Researcher: The target is a DUF2493 domain-containing protein, or possibly one domain of it: MRVLVCGGRHWSDKAPIRNVLNLIPKIEVLIEGEARGADRLAKKVAGKRKIPVKELSAKWDKHGKAAGPIRNRKMLDEGDPDIVLAFHRNLEKSKGTRDMLQKAVSEGVPAAVCRE

The starting design is an antibody Fv: VH: EVQLQQSGPELVQPGASVKISCKTSGYDISFHATHWVKQSHGKSLEWIGGIYVRRGFISYKQSFKDKATLTVDKSSSTAYMELNSLTSEDSAVYYCATKNFDYWGQGTLVTVSA VL: DILLTQSPAILSVSPGERVSFSCRASQSVEVDLHWFQQRINGSPRLLIEYISTRASGIPSRFSGSGSGTDFTLTINSVESEDIADYYCQQQKNKPITFGSGTKLEIK

Backbone model:
């Protein structure tokens, strides 16, 4: 299973990420966008489990305000995830996480949100 | 290199159906979406729908749900669009395109005789 | 459906001139606004994605700007190969929609 992780830049707790990833029997690759918080924590959790990680960073200097949406599209295109997992306490405050979820749903990719 | 090669022009009778092919190369059609777009003579581009093979997910513009049927044959890397119950309003050039519209087929002219 | 209105319908300019194409959306498309070129007898060609990012192989004379509902495509110095129709497109909401188009002519 190919797993894309996104979420809050202030997400600080590895435990929910580890617990959700442990529910997936075989993770072929973890796809993340190199943001602070959830993305970096997911990368660390995957590293300890020797799960391959596909990193796709936003290029803010090149794309400005569009860097996040462009990176999110690439995560779907190049990552080809089976599921999107978002770790965010308050989706109303995250344009980037909402954009990722909207793109996933618009292409028929299952998505789940973990608030805690 | 990515290429989309469409089937040739079609001249058809009203009420008939036509099936347009879009053969892809340079990428794995199973992991990408294929979009279909209509352009009537002298008019703008109109999105018909997109097929996302890996998910078995098809999205249609509402006005095309009963007109167009999108399919993919993975083994031949070919996307198809079938248009049914043709009328003169269906006379147009039809394009296939990649998920992000960065590559397009050459277009297929469909002419529905009066 | 999000309506994209392009103006003017026809631009007629001399080689070397600066031209601007306008695209207005009926509601915000955020950054999900893209531009296409279609030469006579040709397929659409992606020029600009996400307002201002040039697609691969697109000359630097093409640039894009705008936000929300008002967008502009600019050619800084028009060349004869730029004779084409130009379309904006939004992918923020399904159905994906294209603008009405602007035809560029060279005097």
């Amino acid at each position: 299973m190919r797993v894309l992780v996104c979420g809050g830049r202030h997400w600080s707790d590895k435990a929910p990420i580890r617990n959700v990833l442990n529910l997936i029997p075989k993770i072929e690759v973890l796809i993340e966008g190199e943001a602070r918080g959830a993305d970096r924590l997911a990368k660390k959790v995957a590293g300890k489990r020797k799960i391959p990680v596909k990193e796709l960073s936003a290029k803010w200097d090149k794309h400005g305000k569009a860097a996040g949406p462009i990176r999110n599209r690439k995560m779907l295109d190049e990552g080809d995830p089976d599921i999107v997992l978002a770790f965010h306490r308050n989706l109303e405050k995250s344009k980037g996480t909402r954009d990722m979820l909207q793109k996933a749903v618009s292409e028929g990719v299952p998505a789940a949100v973990c608030r805690e | 290199e990515v290429q989309l090669q469409q089937s040739g022009p079609e001249l058809v009778q009203p009420g008939a159906s036509v099936k347009i092919s879009c053969k892809t190369s340079g990428y794995d059609i199973s992991f990408h979406a294929t979009h279909w777009v209509k352009q009537s003579h002298g008019k703008s581009l109109e999105w018909i729908g997109g097929i996302y093979v890996r998910r078995g997910f098809i999205s249609y513009k509402q006005s095309f749900k009963d007109k167009a049927t999108l399919t993919v044959d993975k083994s031949s890397s070919t996307a198809y669009m079938e248009l049914n119950s043709l009328t003169s309003e269906d006379s147009a050039v039809y394009y296939c395109a990649t998920k992000n519209f960065d590559y397009w087929g050459q277009g297929t002219l469909v002419t529905v005789s009066a | 459906d999000i309506l994209l209105t392009q103006s003017p319908a026809i631009l007629s300019v001399s080689p070397g001139e600066r031209v601007s194409f306008s695209c207005r959306a009926s509601q915000s498309v955020e950054v999900d606004l893209h531009w296409f070129q279609q030469r006579i007898n040709g397929s659409p060609r992606l020029l600009i994605e996400y307002i201002s990012t040039r697609a691969s192989g697109i000359p630097s004379r093409f640039s894009g700007s705008g936000s929300g509902t008002d967008f502009t495509l600019t050619i800084n110095s028009v060349e004869s190969e730029d004779i084409a129709d130009y379309y904006c497109q939004q992918q923020k909401n399904k159905p994906i929609t294209f603008g009405s188009g602007t035809k560029l002519e060279i005097k």

How does it sit?

Modeller: Structures and outcomes alike are computed rather than measured, with each comparison reflecting how a prediction model rates the interface. Numbering is sequential along each chain. Binder residues carry VH or VL, and unprefixed ones are the target's.

VH Arg54 and VH Arg55 form salt bridges to the acidic loop spanning Asp80 to Asp82, while VH Tyr52 and VH Phe57 rest against Glu107. VH Lys99 pairs with Asp77 and Glu107, both in helices. VL Tyr50 covers the helical patch of Ala66, Pro69, Ile70 and Arg73, VL Asp32 pairs with Arg73 and Lys103, and VL Lys92 hydrogen-bonds to Gln102.

Researcher: What happens with VH Lys99Gly and VL Asp32Trp/Tyr50Phe?

Modeller: That design scores far below the start and has no reliable placement on the target. It removes the charges behind the salt bridges in CDR-H3 and CDR-L1, plus the CDR-L2 hydroxyl that can bond to Arg73. Any of these losses could matter.

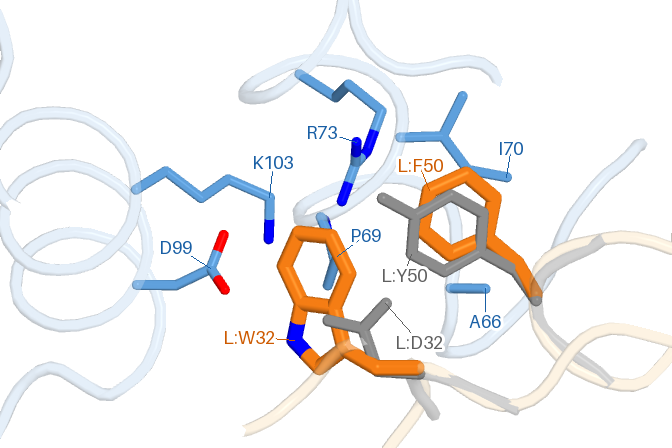
VL Tyr50Phe/Asp32Trp overlaid on the earlier pose near Pro69, Arg73 and Lys103, with old side chains gray, new ones orange and target residues blue. The close-ups each come from a single predicted structure, whose polar contacts are dashed; the discussion ignores those that don't recur across predictions.

Researcher: And VH Phe31Pro/Arg54Phe/Arg55Pro?

Modeller: It is expected to be a much weaker binder, again with an uncertain pose. The CDR-H1 ring touching Asp80 goes, as do both CDR-H2 charges facing the acidic loop. Proline may also distort the backbone.

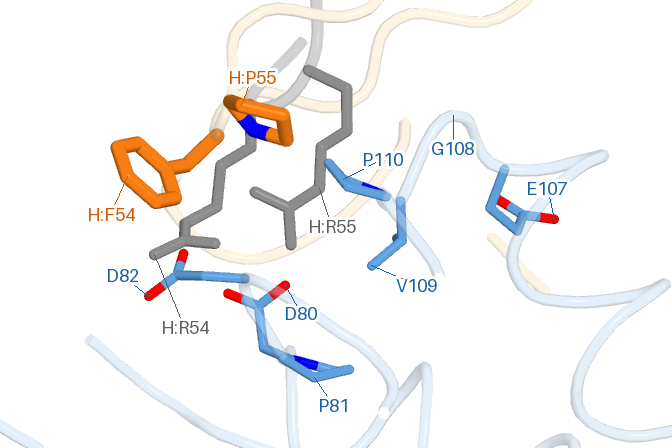
VH Arg55Pro/Arg54Phe beside Asp80, Pro81 and Asp82.

Researcher: What about VH Asn100His, in CDR-H3?

Modeller: It scores above the start and becomes the current lead. Histidine keeps asparagine's contact with Arg73 and hydrogen bond to Asp77, but loses the bond to Arg73. Its flat, polar ring may fit better here, though the contacts show no obvious gain.

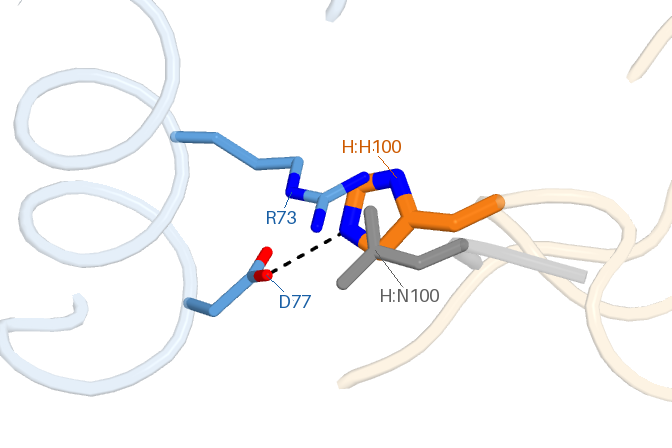
VH Asn100His with Arg73 and Asp77.

Researcher: How does VL Glu49Gln/Lys92Gln compare?

Modeller: It falls far below the current lead, with no dependable pose. In the lead, framework residue VL Glu49 forms a salt bridge with Arg73, which neutral glutamine cannot. VL Lys92, in CDR-L3, only grazes Gln102 there, so the lost bridge is the more obvious suspect.

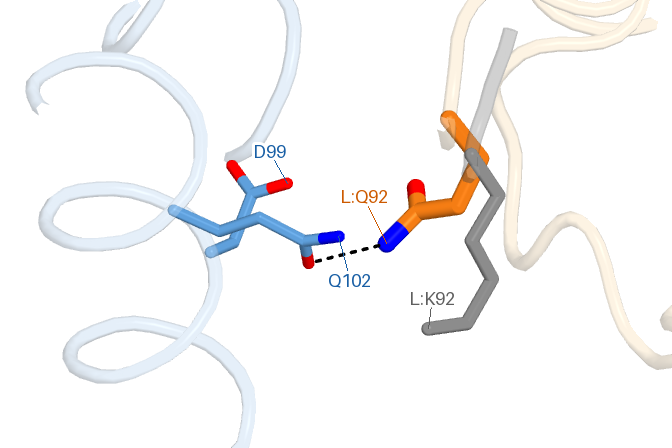
VL Lys92Gln near Asp99 and Gln102.

Researcher: And VH Tyr52Asp/Phe57Tyr with VL Glu30Gln?

Modeller: A much weaker binder is expected, and its placement is unresolved. VH Tyr52Asp replaces a ring lying against Glu107 with a negative charge, plausibly causing repulsion. VH position 57 stays aromatic, and VL Glu30, in CDR-L1, only skims Arg98 in the lead.

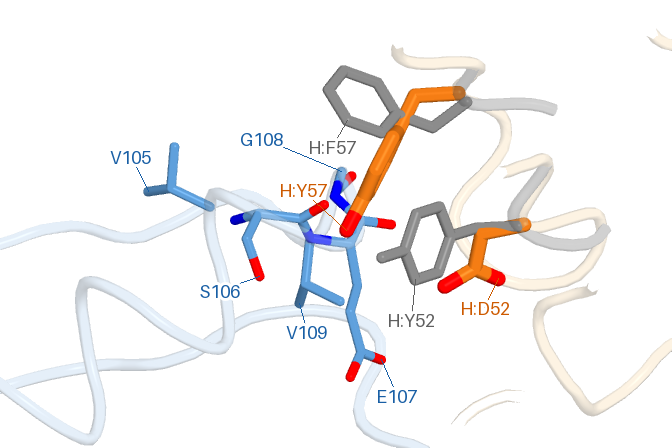
VH Phe57Tyr/Tyr52Asp overlaid on the earlier pose near Ser106, Glu107 and Gly108.

Researcher: What does VH Arg54Lys/His100Asn with VL Asp32Glu do?

Modeller: It scores about level with the current lead, which stays. VH Lys54 keeps the bridge to Asp80 but not Asp82, and VH Asn100 still contacts Arg73 and Asp77. In the lead, VL Asp32 sits unpaired near the like-charged Asp99. The longer glutamate remains near it but also reaches Lys103, so gains and losses may cancel.

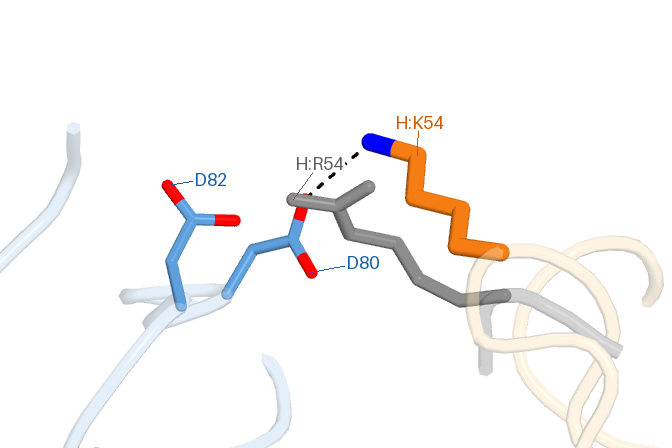
VH Arg54Lys with Asp80 and Asp82.

Researcher: How about VH Tyr52Pro with VL Asp32Glu/Lys92Asn?

Modeller: That scores far below the current lead. VL Glu32 bridges to Arg73 and Lys103, but VH Pro52 loses the contact with Glu107 and VL Asn92 has no lasting partner. Arg73 also loses its bridge to VL Glu49 and its packing with VL Tyr50. New salt bridges apparently do not guarantee a better interface.

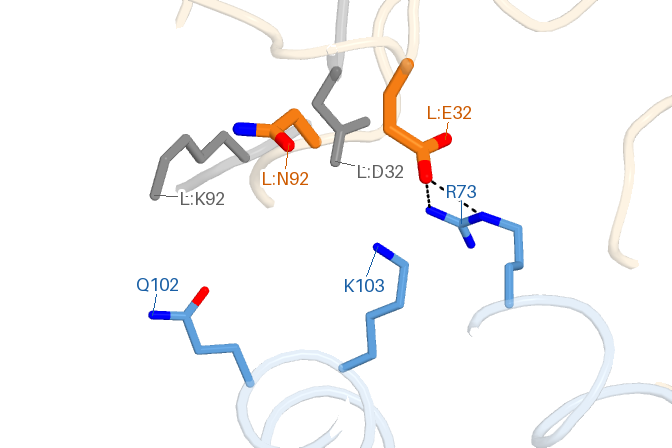
VL Asp32Glu/Lys92Asn near Arg73, Gln102 and Lys103.

Researcher: And VH Arg54Lys with VL Asp32Glu/Tyr50Trp?

Modeller: This is expected to be a stronger binder, and all three changes carry forward into the current lead. VH Lys54 holds both Asp80 and Asp82 and adds a hydrogen bond to the Asp80 backbone. VL Glu32 reaches Lys103. VL Trp50 lies over Pro69, Ile70 and Arg73, a largely nonpolar surface that should suit a broad ring. No change can be credited alone.

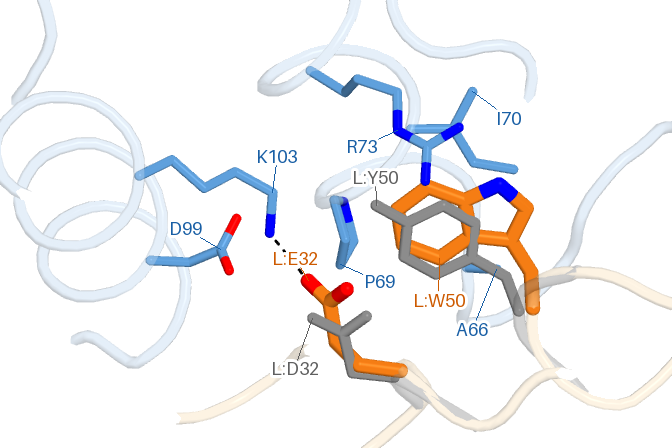
VL Tyr50Trp/Asp32Glu with Pro69, Ile70, Arg73, Asp99 and Lys103.

Researcher: What about VH Phe57Tyr with VL Thr53Ile?

Modeller: It scores above the current lead and replaces it. VH Tyr57 covers Ser106, Glu107 and Gly108 just as phenylalanine does. In CDR-L2, isoleucine sits against His63, which threonine only brushes. That added nonpolar contact may explain the gain, though the changes come as a pair.

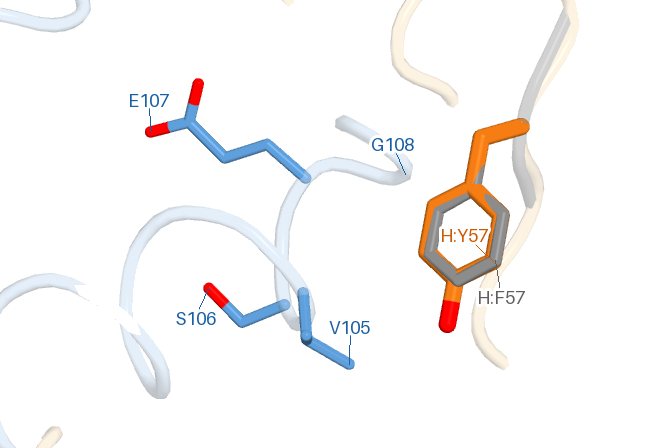
VH Phe57Tyr beside Val105, Ser106, Glu107 and Gly108.

Researcher: How does VH Arg55Asn with VL Trp50Phe fare?

Modeller: It scores about the same, so the current lead stands. VH Asn55 trades arginine's contacts with Pro81, Asp82 and Val109 for hydrogen bonds to the backbone of Glu107 and Gly108. The smaller VL Phe50 loses Pro69 but keeps Ala66, Ile70 and Arg73. Both positions seem to allow alternatives.

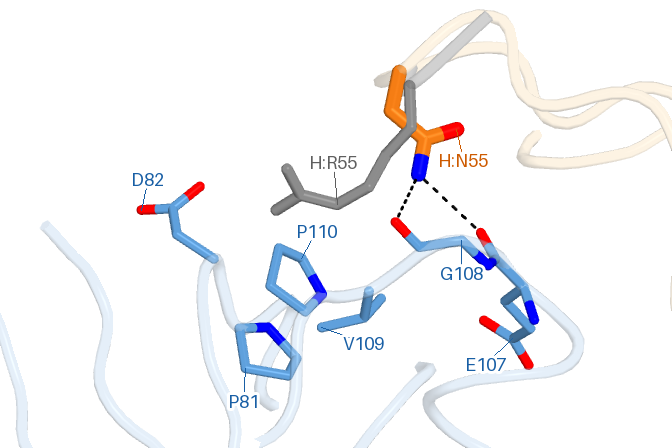
VH Arg55Asn among Pro81, Asp82, Glu107 and Gly108.

Researcher: And VH Phe31Pro alone?

Modeller: Predicted binding is essentially unchanged, and the change is not kept. Phenylalanine now only grazes Asp80, so little is lost when proline makes no lasting contact. This suggests that the arginine changes account for the earlier drop involving this proline.

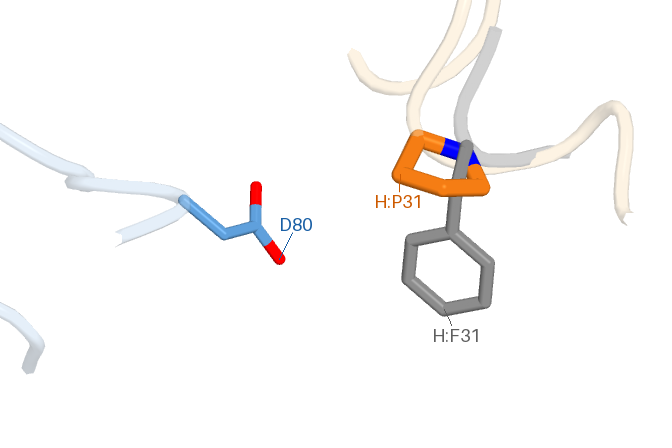
VH Phe31Pro near Asp80.

Researcher: What about VH Gly56Asp/Tyr57Phe/His100Asp?

Modeller: The score is far below the current lead's. VH Asp100 gains a bridge to Arg73 but puts a negative charge beside Asp77, replacing histidine's hydrogen bond with likely repulsion. VH Phe57 keeps the same contacts. Neither residue at VH position 56 engages the target, but losing glycine may strain CDR-H2, whose hold on Asp82 loosens.

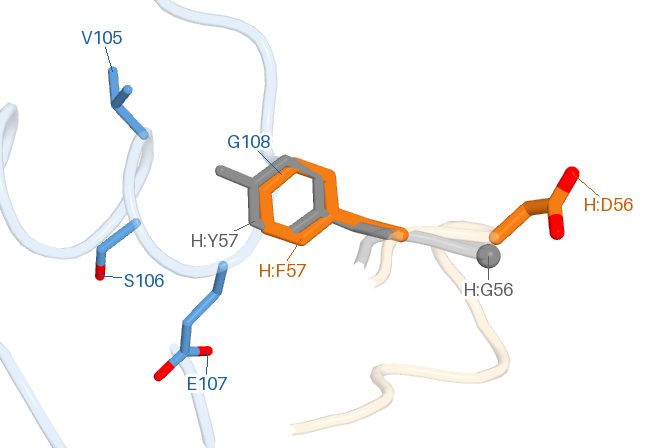
VH Tyr57Phe/Gly56Asp near Ser106, Glu107 and Gly108.

Researcher: And VL Asn93Ser, in CDR-L3?

Modeller: It comes out about even with the current lead and is not adopted. The shorter serine loses asparagine's hydrogen bond and only just reaches Gln102, so that bond appears dispensable.

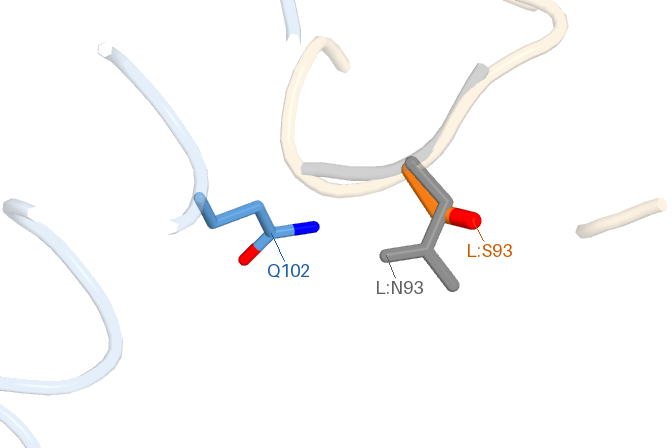
VL Asn93Ser with Gln102.

Researcher: What does the neighbouring VL Lys94Arg do?

Modeller: It scores much the same, leaving the current lead in place. Arginine loses lysine's hydrogen bond to the Ser106 backbone, and the bonds from VL Lys92 and VL Asn93 to Gln102 disappear too. These CDR-L3 hydrogen bonds seem to contribute little.

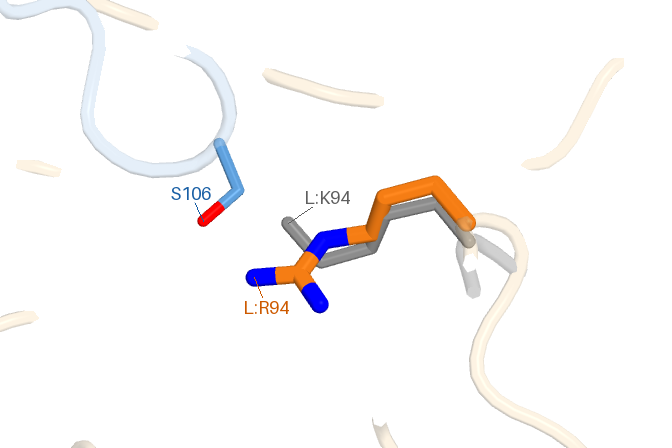
VL Lys94Arg with Ser106.

Researcher: How about VH Tyr52Arg/Lys99Gly?

Modeller: It is expected to be a much weaker binder than the current lead. VH Arg52 takes over the bridges to Asp77 and Glu107, while VH Gly99 contacts nothing steadily. VL Glu49 also loses Arg73. Supplying the charge from another loop does not appear to replace the original lysine and ring.

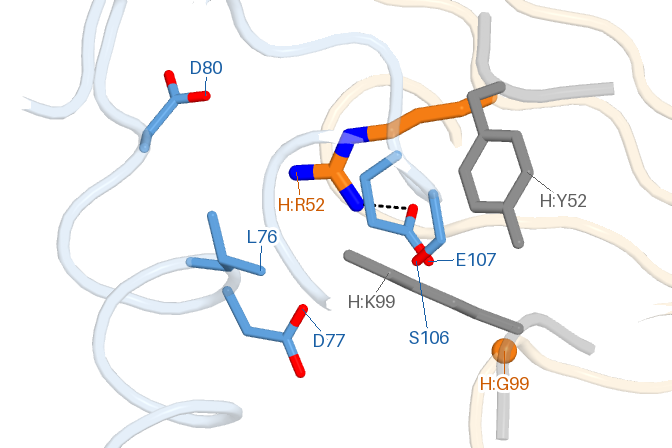
VH Tyr52Arg/Lys99Gly near Asp77, Asp80 and Glu107.

Researcher: And VH Phe31Tyr/Lys99Val with VL Ile53Arg?

Modeller: That design scores far below the current lead. VH Tyr31 still just skims Asp80, and VL Arg53 still lies against His63. Short, uncharged VH Val99 loses both Asp77 and Glu107, and the VL Glu49 bridge goes again. Losing the lysine is the likeliest cause, consistent with both glycine designs.

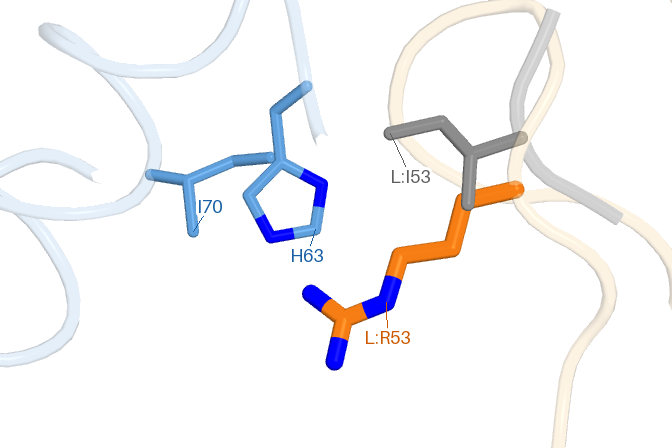
VL Ile53Arg near His63 and Ile70.

Researcher: What happens with VH Tyr52Phe/Arg55Thr?

Modeller: It roughly matches the current lead without displacing it. VH Phe52 still rests on Glu107, suggesting the ring matters more than the hydroxyl. VH Thr55 gives up Pro81 and Asp82 but bonds to the Glu107 backbone and nestles against Gly108 and Val109. VH Lys54 picks up the Pro81 backbone, which may compensate.

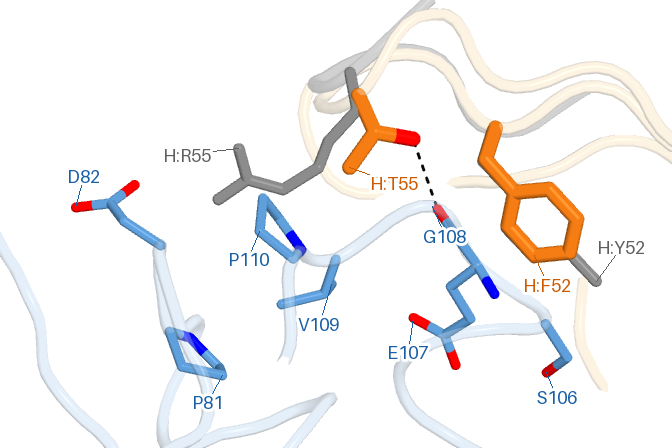
VH Arg55Thr/Tyr52Phe near Pro81, Asp82, Glu107 and Gly108.

Researcher: And VL Glu30Asp/Glu49Tyr/Lys92Asn?

Modeller: A much weaker binder is expected, with no trustworthy pose. In the lead, VL Glu30 hardly reaches Lys95, VL Glu49 pairs with Arg73, and VL Lys92 bonds to Gln102. Tyrosine cannot keep that salt bridge, but both designs that replace VL Glu49 also replace VL Lys92, so their effects cannot be separated.

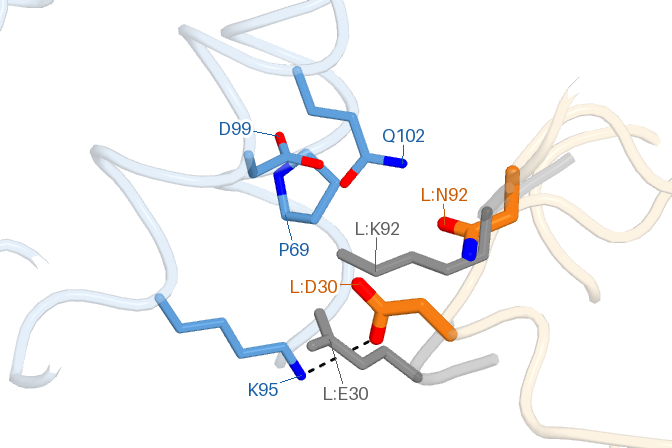
VL Lys92Asn/Glu30Asp near Lys95, Asp99 and Gln102.

Researcher: Which design comes out best overall?

Modeller: The one carrying VH Arg54Lys/Phe57Tyr/Asn100His and VL Asp32Glu/Tyr50Trp/Thr53Ile. It scores far above the start, with a confidently predicted interface. Its sequence is: VH: EVQLQQSGPELVQPGASVKISCKTSGYDISFHATHWVKQSHGKSLEWIGGIYVKRGYISYKQSFKDKATLTVDKSSSTAYMELNSLTSEDSAVYYCATKHFDYWGQGTLVTVSA VL: DILLTQSPAILSVSPGERVSFSCRASQSVEVELHWFQQRINGSPRLLIEWISIRASGIPSRFSGSGSGTDFTLTINSVESEDIADYYCQQQKNKPITFGSGTKLEIK

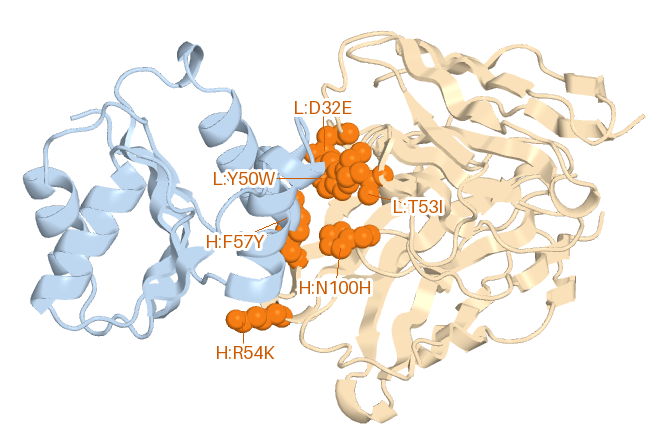
The final complex, with the target pale blue, the binder pale orange and side chains that differ from the start as orange spheres.

Researcher: So what does this target want from a binder?

Modeller: The predictions favor matched charges flanked by rings. On the acidic side, they favor VH Lys99 between Asp77 and Glu107, a positive residue at VH 54 for Asp80 and Asp82, and aromatics at VH 52 and 57 against Glu107. At VH 100 they favor histidine beside Arg73 and Asp77, the only gain traced to a single change.

In VL, they favor glutamates at 49 and 32 facing Arg73 and Lys103, an aromatic at 50 over Ile70 and Arg73, and isoleucine at 53 against His63. VL Lys92 is safest kept, though its role is unclear. VH 31 and VL 93 and 94 tolerate the single changes tried, and VH 55 accepts small polar residues that bond to the target's backbone.

They disfavor removing VH Lys99, the ring at VH 52 or the charge on VL Glu49, stripping both positive charges from CDR-H2, and placing acids beside Asp77 or Glu107. Each of those warnings is inferred from designs with several changes at once.